Student: This site on phosphoserine aminotransferase offers a strand's backbone hydrogen bonds beside a greasy helical surface. How does a minibinder satisfy both?

Target: MNSAYLHITMNKTIEGSRYTTIPEVDSTPLVADLTSEILSRKLDLQRFSMLYAGAQKNLGPAGVTVAIIRENWLEKASKKIPEIMRYETFAKNKSLYNTPPVHTIYLMNLVLKWVVKQGGVEQLEHQNSEKSGLIYDVIDASGGFYQGIIEVNDRSHMNITWRMANEGIERQFIEESEANGFEGLARYRSVGGLRASAYNAVSYEACQALADFMIDFARRNG

Starting binder: ERYFFDELKKLVKPLFGQDPKDFEVEEEDDEVIIRPKDGDSRFTMKIIEDEDGNIFIFIFYRN

In silico complex, binder last:
Amino acid sequence: MNSAYLHITMNKTIEGSRYTTIPEVDSTPLVADLTSEILSRKLDLQRFSMLYAGAQKNLGPAGVTVAIIRENWLEKASKKIPEIMRYETFAKNKSLYNTPPVHTIYLMNLVLKWVVKQGGVEQLEHQNSEKSGLIYDVIDASGGFYQGIIEVNDRSHMNITWRMANEGIERQFIEESEANGFEGLARYRSVGGLRASAYNAVSYEACQALADFMIDFARRNG
Amino acid sequence: ERYFFDELKKLVKPLFGQDPKDFEVEEEDDEVIIRPKDGDSRFTMKIIEDEDGNIFIFIFYRN
Repeated sequence: MNSAYLHITMNKTIEGSRYTTIPEVDSTPLVADLTSEILSRKLDLQRFSMLYAGAQKNLGPAGVTVAIIRENWLEKASKKIPEIMRYETFAKNKSLYNTPPVHTIYLMNLVLKWVVKQGGVEQLEHQNSEKSGLIYDVIDASGGFYQGIIEVNDRSHMNITWRMANEGIERQFIEESEANGFEGLARYRSVGGLRASAYNAVSYEACQALADFMIDFARRNG
Repeated sequence: ERYFFDELKKLVKPLFGQDPKDFEVEEEDDEVIIRPKDGDSRFTMKIIEDEDGNIFIFIFYRN
């Protein structure tokens, strides 16, 4: 029969949440999807039997999946690993890839060299906390004009989500944000609200510009 | 082809802090295996390309 394991998604892009504390699992193998946060914070590899991520958010181009697997779990689960990774890849990537394999690896190498030059994952974690903090600080200081969706302790540093009093003011926010050069702040229509995605390569200045815009918008409309 | 294996070996530096010269490349059918020459590293890397062109990089580690 199948091996029993616990599967979690460490950072949930749609909700804007993340696991701040890894669930305690005694003997149960822990498998984690890191696609939206790989390289964004330090994680204790020893807590996991398997970690995996598609590369397209923080690691490189689409069409690459990386998996880190503890050898002792590999002996128990070797038949399942390709299926886990293939299923997740198909579910997330329906487009044909035109990038030749050598160029794909080359681009991933450039991203990894950039990570090293930034000071590694520890430095990126610090920078990501500061970047997301710019936006969360505005939300929290707005007197309710911006309404955080996720409990403070569960807030993602990659995907910041919020709502406003009604859909009318949210549409106005989206329109003005686009006019000021911000893109992709509308969440899926089925969930509504706003989302800013501040992956590793998004600059502090870009996040500050968004925070400044949010302050100005609240002053003009609040 | 040779550039692909060279790029793959270069990954060991940022990923593992290891010199690519200490690793060897072994190719079997549609699998590429990169492992330490002396067995000192805690890491072994296997690369697979599926029939749709997706690349999977497996990093196996031991304490």

Tutor: Its fourth strand pairs with the target's strand, while its helix covers the hydrophobic surface. All structures and binding outcomes here are computed, not measured. Spelled-out residues belong to the binder, and three-letter names to the target.

Student: On that strand, phenylalanine 56 touches Thr65 and Met85, isoleucine 57 touches Val64, Val66 and Met108, and isoleucine 59 touches Ile68. Does changing phenylalanine 56 to glutamate, isoleucine 57 to methionine and isoleucine 59 to leucine weaken the interaction?

Tutor: Yes, it is predicted to weaken, and no reliable complex emerges. Losing an aromatic ring and beta-branched, strand-favoring residues may undermine pairing. The start remains the working design.

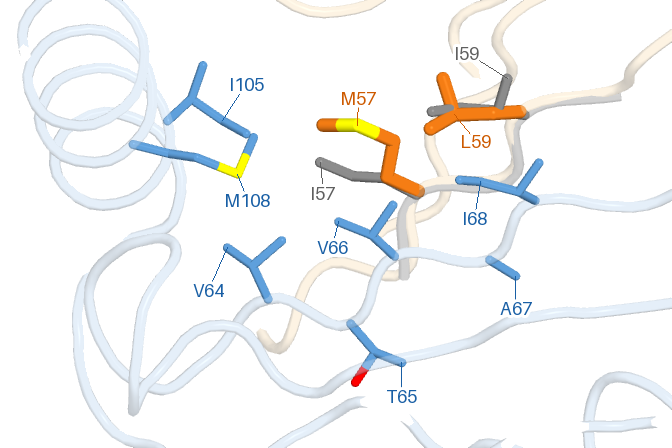
Isoleucine 57 to methionine and isoleucine 59 to leucine near Val66 and Ile68, with old side chains gray, new ones orange and target residues blue. These views use one predicted model apiece and draw its polar contacts as dashes; the text goes by what most predictions agree on, which may be fewer bonds.

Student: Proline 14 touches Leu112, glycine 17 has no stable contact, and tyrosine 61 hydrogen-bonds to Leu45, Phe48 and Arg70. Is changing proline 14 to leucine, glycine 17 to glutamine and tyrosine 61 to phenylalanine favorable?

Tutor: Favorable, by prediction, and this becomes the working design. The binder shifts: leucine reaches Val115, Val116 and Val121, glutamine meets Lys42, and phenylalanine keeps the ring packing. Broader hydrophobic coverage may outweigh the lost hydroxyl.

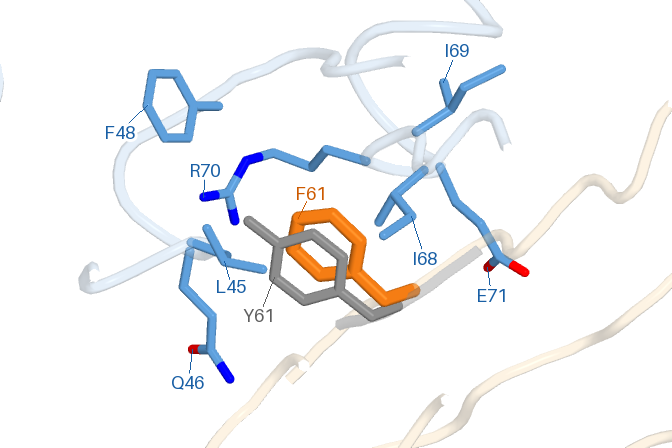
Tyrosine 61 to phenylalanine near Phe48, Ile68 and Arg70.

Student: Does changing glutamate 1 to lysine, phenylalanine 5 to tyrosine and phenylalanine 58 to tryptophan make the binder less effective? Only the last has steady partners, Ala67 and Ile69.

Tutor: No, it is modelled as about equally effective, and is not kept. Tryptophan adds Met50, Ile81 and Met85, and tyrosine reaches Ile105, without evident benefit.

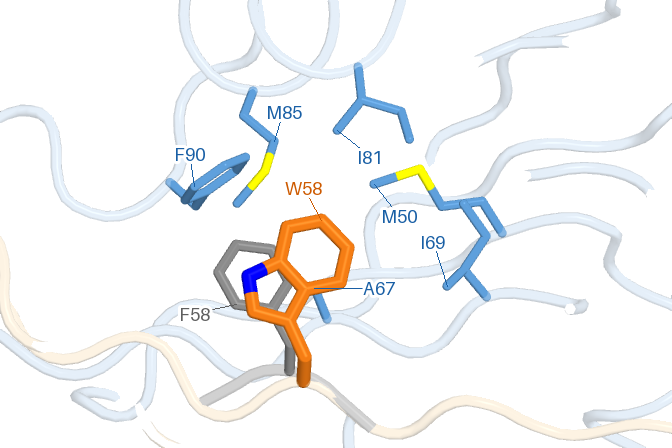
Phenylalanine 58 to tryptophan near Ala67, Ile69 and Met85.

Student: Does binding get worse or better with glutamate 27 to leucine, aspartate 30 to isoleucine and glutamate 51 to alanine? None consistently touches the target.

Tutor: Far worse, the predictions say. The replacements make no steady contacts either, though arginine 62 loses its Glu71 salt bridge. The contacts hardly explain so large a drop.

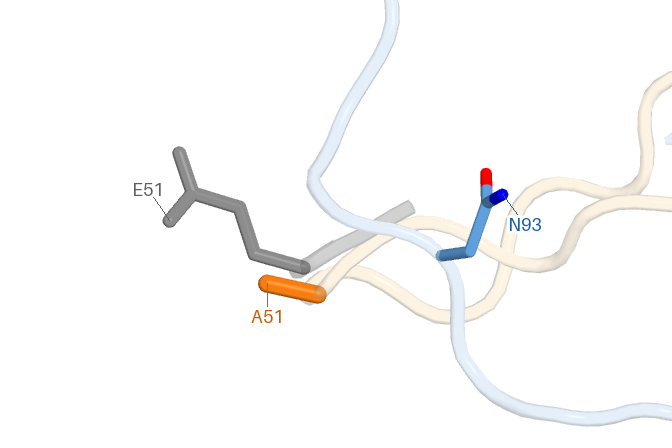
Glutamate 51 to alanine, with Asn93.

Student: What do phenylalanine 4 to aspartate, aspartate 6 to tyrosine and glutamate 28 to phenylalanine do to affinity? Only phenylalanine 4 has a partner, Val102.

Tutor: They raise predicted affinity and are carried forward. Aspartate grazes Asn109 and isoleucine 55 gains Ile105, but the cause is unclear.

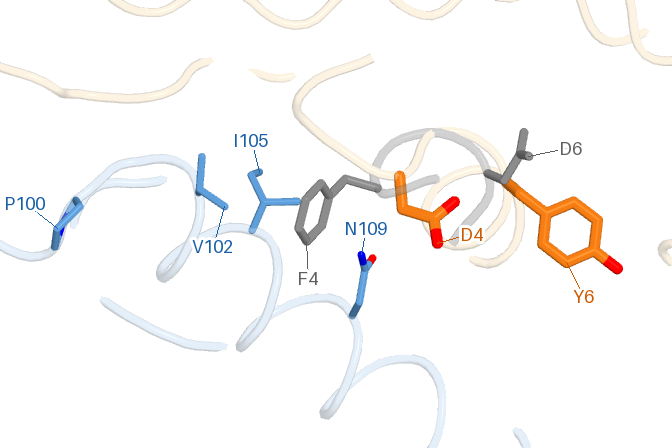
Phenylalanine 4 to aspartate and aspartate 6 to tyrosine, with Val102 and Asn109.

Student: Glycine 53 brushes Gly63 and Pro101, while isoleucine 59 and phenylalanine 61 lie against Ile68. Do glycine 53 to arginine, isoleucine 59 to asparagine and phenylalanine 61 to leucine weaken the interaction?

Tutor: Yes, severely in the prediction, leaving no dependable placement. A polar amide and a missing ring probably suit Ile68 poorly.

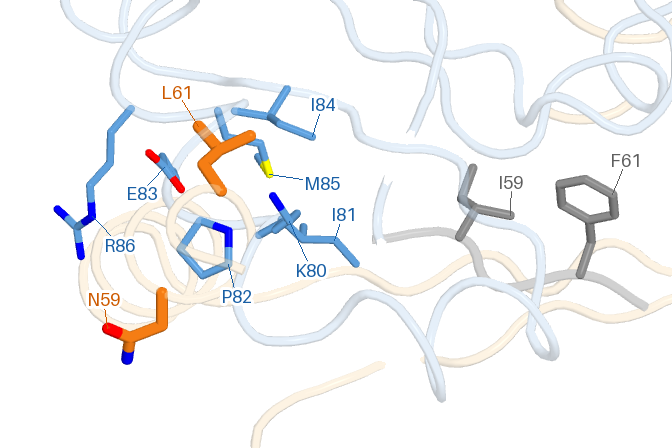
Phenylalanine 61 to leucine and isoleucine 59 to asparagine, overlaid on the earlier pose, with Ile81, Pro82 and Met85.

Student: Leucine 11 touches Val66 and Leu112, isoleucine 59 touches Ile68, and arginine 62 touches Glu71. Are leucine 11 to alanine, isoleucine 59 to leucine and arginine 62 to leucine favorable together?

Tutor: Strongly unfavorable, as computed, with no trustworthy complex. Alanine may leave a cavity, and leucine may fit the strand less well, but neither effect is isolated.

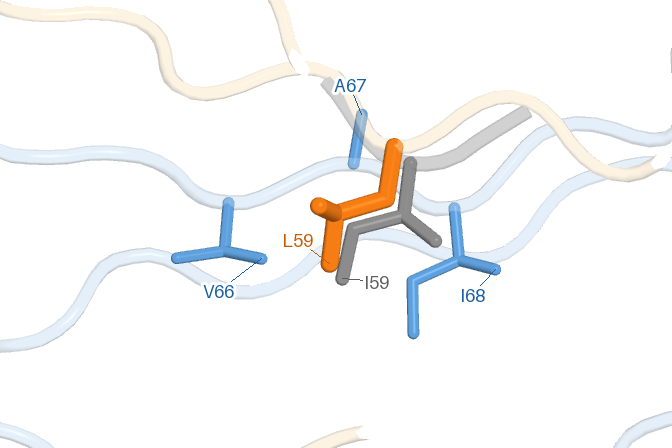
Isoleucine 59 to leucine near Val66, Ala67 and Ile68.

Student: Do serine 41 to leucine, isoleucine 59 to valine and phenylalanine 61 to tyrosine make the binder less effective? The serine skims Gln46, and the others rest on Ile68.

Tutor: No, expected binding is similar, so the working design stands. Valine preserves beta branching and the Ile68 contact, which may explain the tolerance. Tyrosine adds hydrogen bonds to Phe48 and Arg70 without apparent gain.

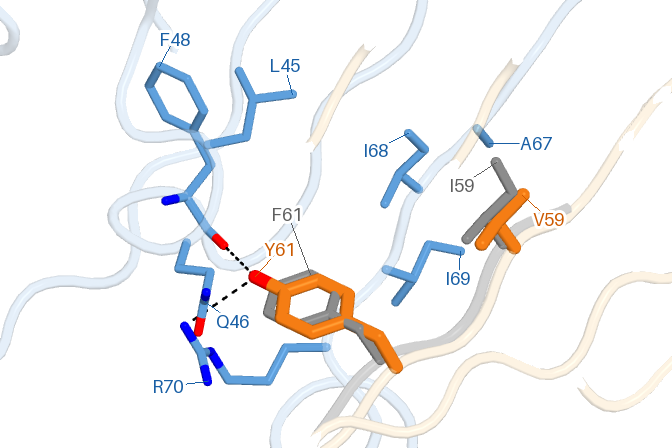
Phenylalanine 61 to tyrosine and isoleucine 59 to valine near Phe48, Ile68 and Arg70.

Student: Is binding worse or better with phenylalanine 5 to tyrosine, leucine 8 to methionine and aspartate 40 to lysine? Only the leucine has lasting contacts, Ile105 and Asn109.

Tutor: Better, by prediction, making this the working design. Methionine spans Met108, Asn109 and Leu112, tyrosine covers Ile105, and lysine finds no partner. The same tyrosine appears in an earlier neutral variant, so flexible methionine may matter more.

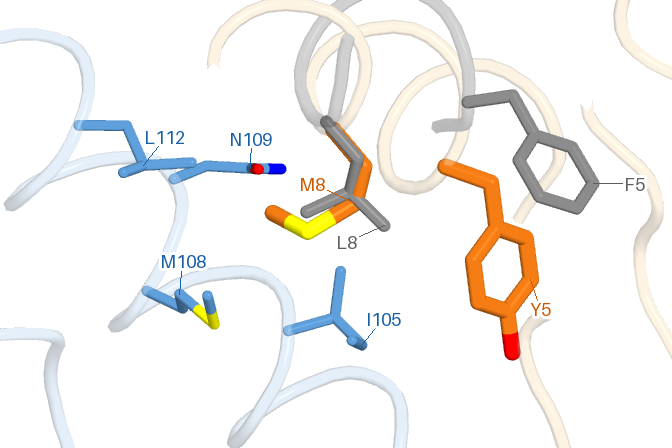
Leucine 8 to methionine and phenylalanine 5 to tyrosine near Ile105, Met108 and Leu112.

Student: Lysine 10 lies along Leu112, Lys113 and Val116, phenylalanine 43 grazes Gln46, and threonine 44 lacks a partner. What do lysine 10 to glutamine, phenylalanine 43 to tyrosine and threonine 44 to isoleucine do to affinity?

Tutor: They lower computed affinity. Tyrosine hydrogen-bonds to Gln46, but glutamine only brushes Val116, suggesting that lysine's long hydrocarbon stem supplies useful packing.

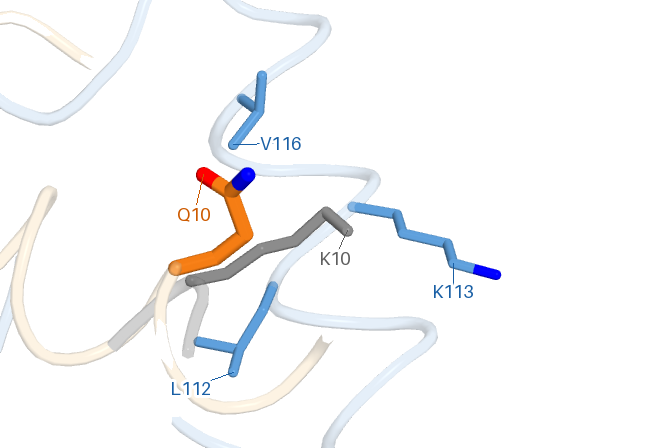
Lysine 10 to glutamine near Leu112, Lys113 and Val116.

Student: Glutamate 1 skims Val102, aspartate 4's backbone bonds to Asn109, and phenylalanine 16 contacts Leu45, Gln46 and Ile68. Do glutamate 1 to aspartate, aspartate 4 to asparagine and phenylalanine 16 to alanine weaken the interaction?

Tutor: Yes, the modelled interaction weakens. Alanine scarcely reaches Leu45, and the Asn109 bond disappears. Removing the ring plausibly uncovers a hydrophobic patch.

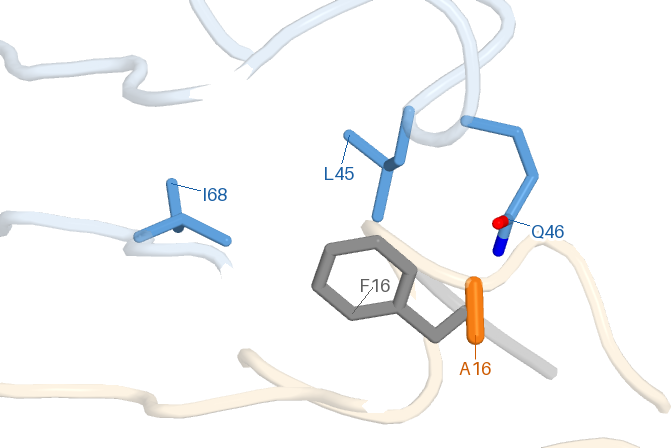
Phenylalanine 16 to alanine near Leu45, Gln46 and Ile68.

Student: Glutamate 49 touches Pro101, glycine 53 has no steady partner, and phenylalanine 58 covers Ala67 and Ile69. Are glutamate 49 to tyrosine, glycine 53 to arginine and phenylalanine 58 to tyrosine favorable?

Tutor: Unfavorable, by prediction. The binder moves, putting tyrosine 58 against Val64, Val66 and Met108, and arginine against Phe90. The strand seems to slip into a poorer register.

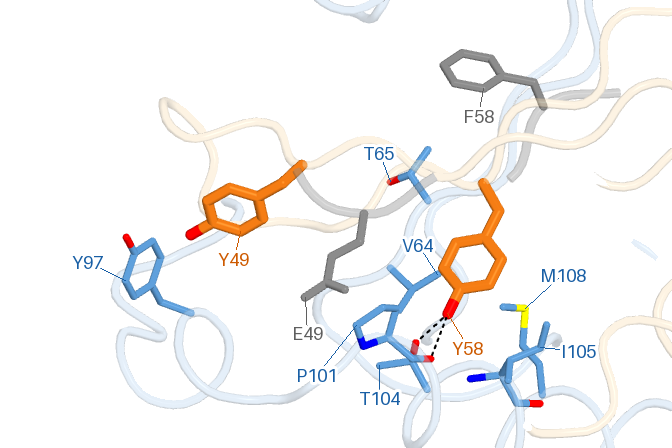
Phenylalanine 58 to tyrosine and glutamate 49 to tyrosine, with Val64, Pro101 and Met108, and the old binder overlaid on the new pose.

Student: Do lysine 10 to alanine, glutamate 24 to aspartate and proline 36 to serine make the binder less effective? Only the lysine engages the target, at Leu112, Lys113 and Val116.

Tutor: Yes, less effective in the model. The binder repositions and alanine retains only Leu112, again suggesting that length helps here.

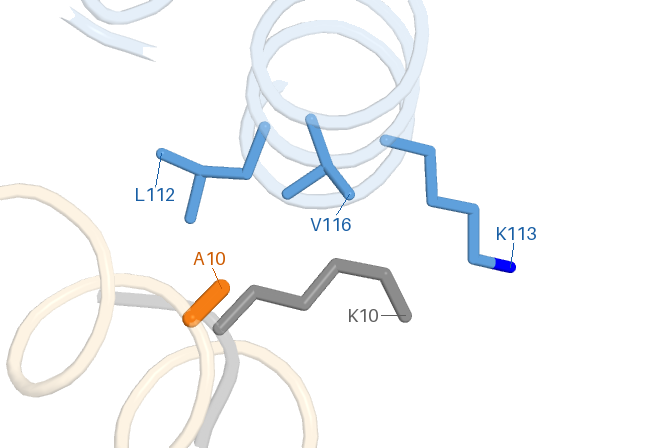
Lysine 10 to alanine near Leu112, Lys113 and Val116.

Student: Glutamate 1 brushes Val102, leucine 14 contacts Leu39, Val115 and Val116, and asparagine 54 grazes Gly63. Is binding worse or better with glutamate 1 to arginine, leucine 14 to tyrosine and asparagine 54 to threonine?

Tutor: Much worse, as predicted. In a shifted complex, tyrosine lies on Asn109, Leu112 and Lys113 instead. It may be too bulky for leucine's niche.

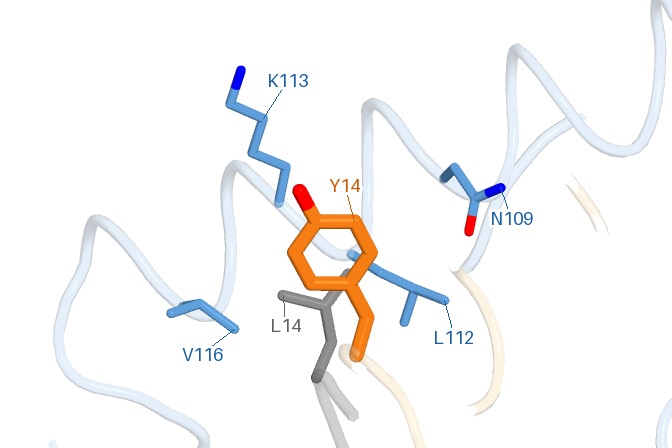
Leucine 14 to tyrosine near Asn109, Leu112 and Lys113, with the old binder overlaid on the new pose.

Student: What do asparagine 54 to glycine, phenylalanine 58 to leucine and arginine 62 to glutamate do to affinity? The ring covers Ala67 and Ile69, while the others skim Gly63 and Glu71, respectively.

Tutor: They lower expected affinity. Leucine trades both partners for Met85, perhaps leaving the target's strand less covered, and glycine may loosen the binder's.

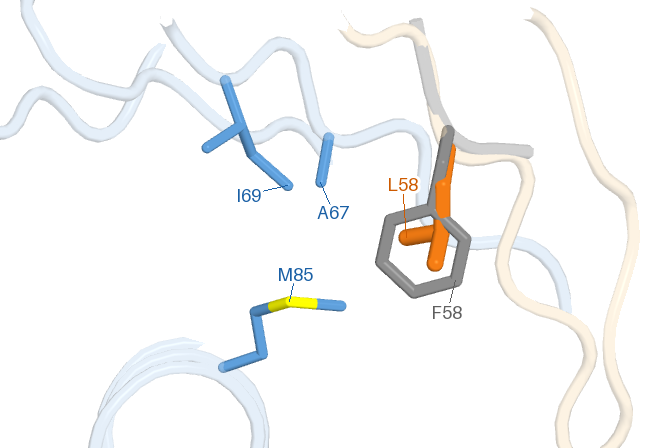
Phenylalanine 58 to leucine near Ala67, Ile69 and Met85.

Student: Glutamate 49 meets Pro101, phenylalanine 58 meets Ala67 and Ile69, and phenylalanine 61 meets Gln46, Ile68, Ile69 and Arg70. Do glutamate 49 to arginine, phenylalanine 58 to tyrosine and phenylalanine 61 to asparagine weaken the interaction?

Tutor: Yes, predicted binding weakens. The first two keep their partners, whereas asparagine keeps only backbone hydrogen bonds, so lost ring packing is the likeliest cause.

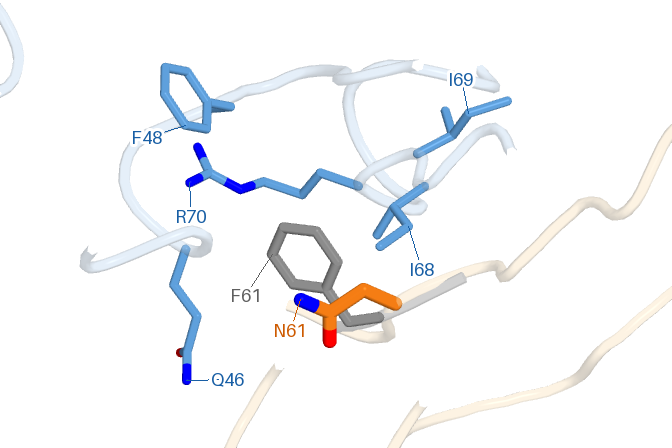
Phenylalanine 61 to asparagine near Gln46, Ile68 and Arg70.

Student: Which design is best overall?

Tutor: The working design, predicted to bind far better than the start, with a confidently modelled interface. Its substitutions give aspartate 4, tyrosines 5 and 6, methionine 8, leucine 14, glutamine 17, phenylalanine 28, lysine 40 and phenylalanine 61.

Final binder: ERYDYYEMKKLVKLLFQQDPKDFEVEEFDDEVIIRPKDGKSRFTMKIIEDEDGNIFIFIFFRN

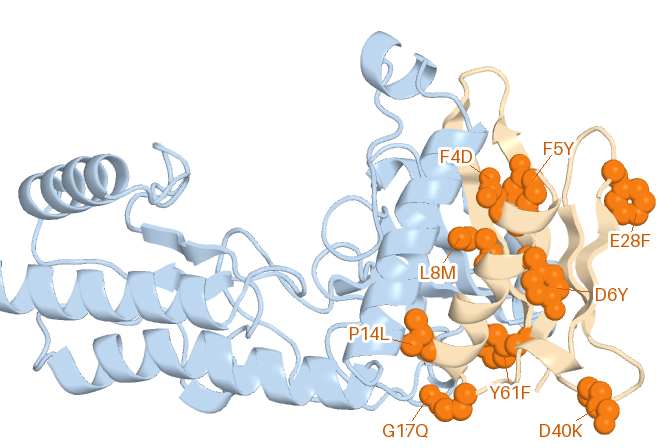
The final complex, with the target pale blue, the binder pale orange and substituted side chains as orange spheres.

Student: What does this target want from a binder?

Tutor: The predictions favor a hydrophobic strand at binder positions 55 to 61, paired along Gly63 to Glu71. That means beta-branched residues at 55, 57 and 59, phenylalanine or tryptophan at 58, and an aromatic ring at 61. On the binder's helix, they favor methionine 8, a long lysine 10 and leucine 11 around Leu112, leucine 14 against Val115 and Val116, and phenylalanine 16 by Leu45.

They disfavor shrinking these side chains, putting polar ones at 56, 59 or 61 in place of hydrophobic packing, or crowding position 14. Because every variant combines substitutions, each preference remains an inference.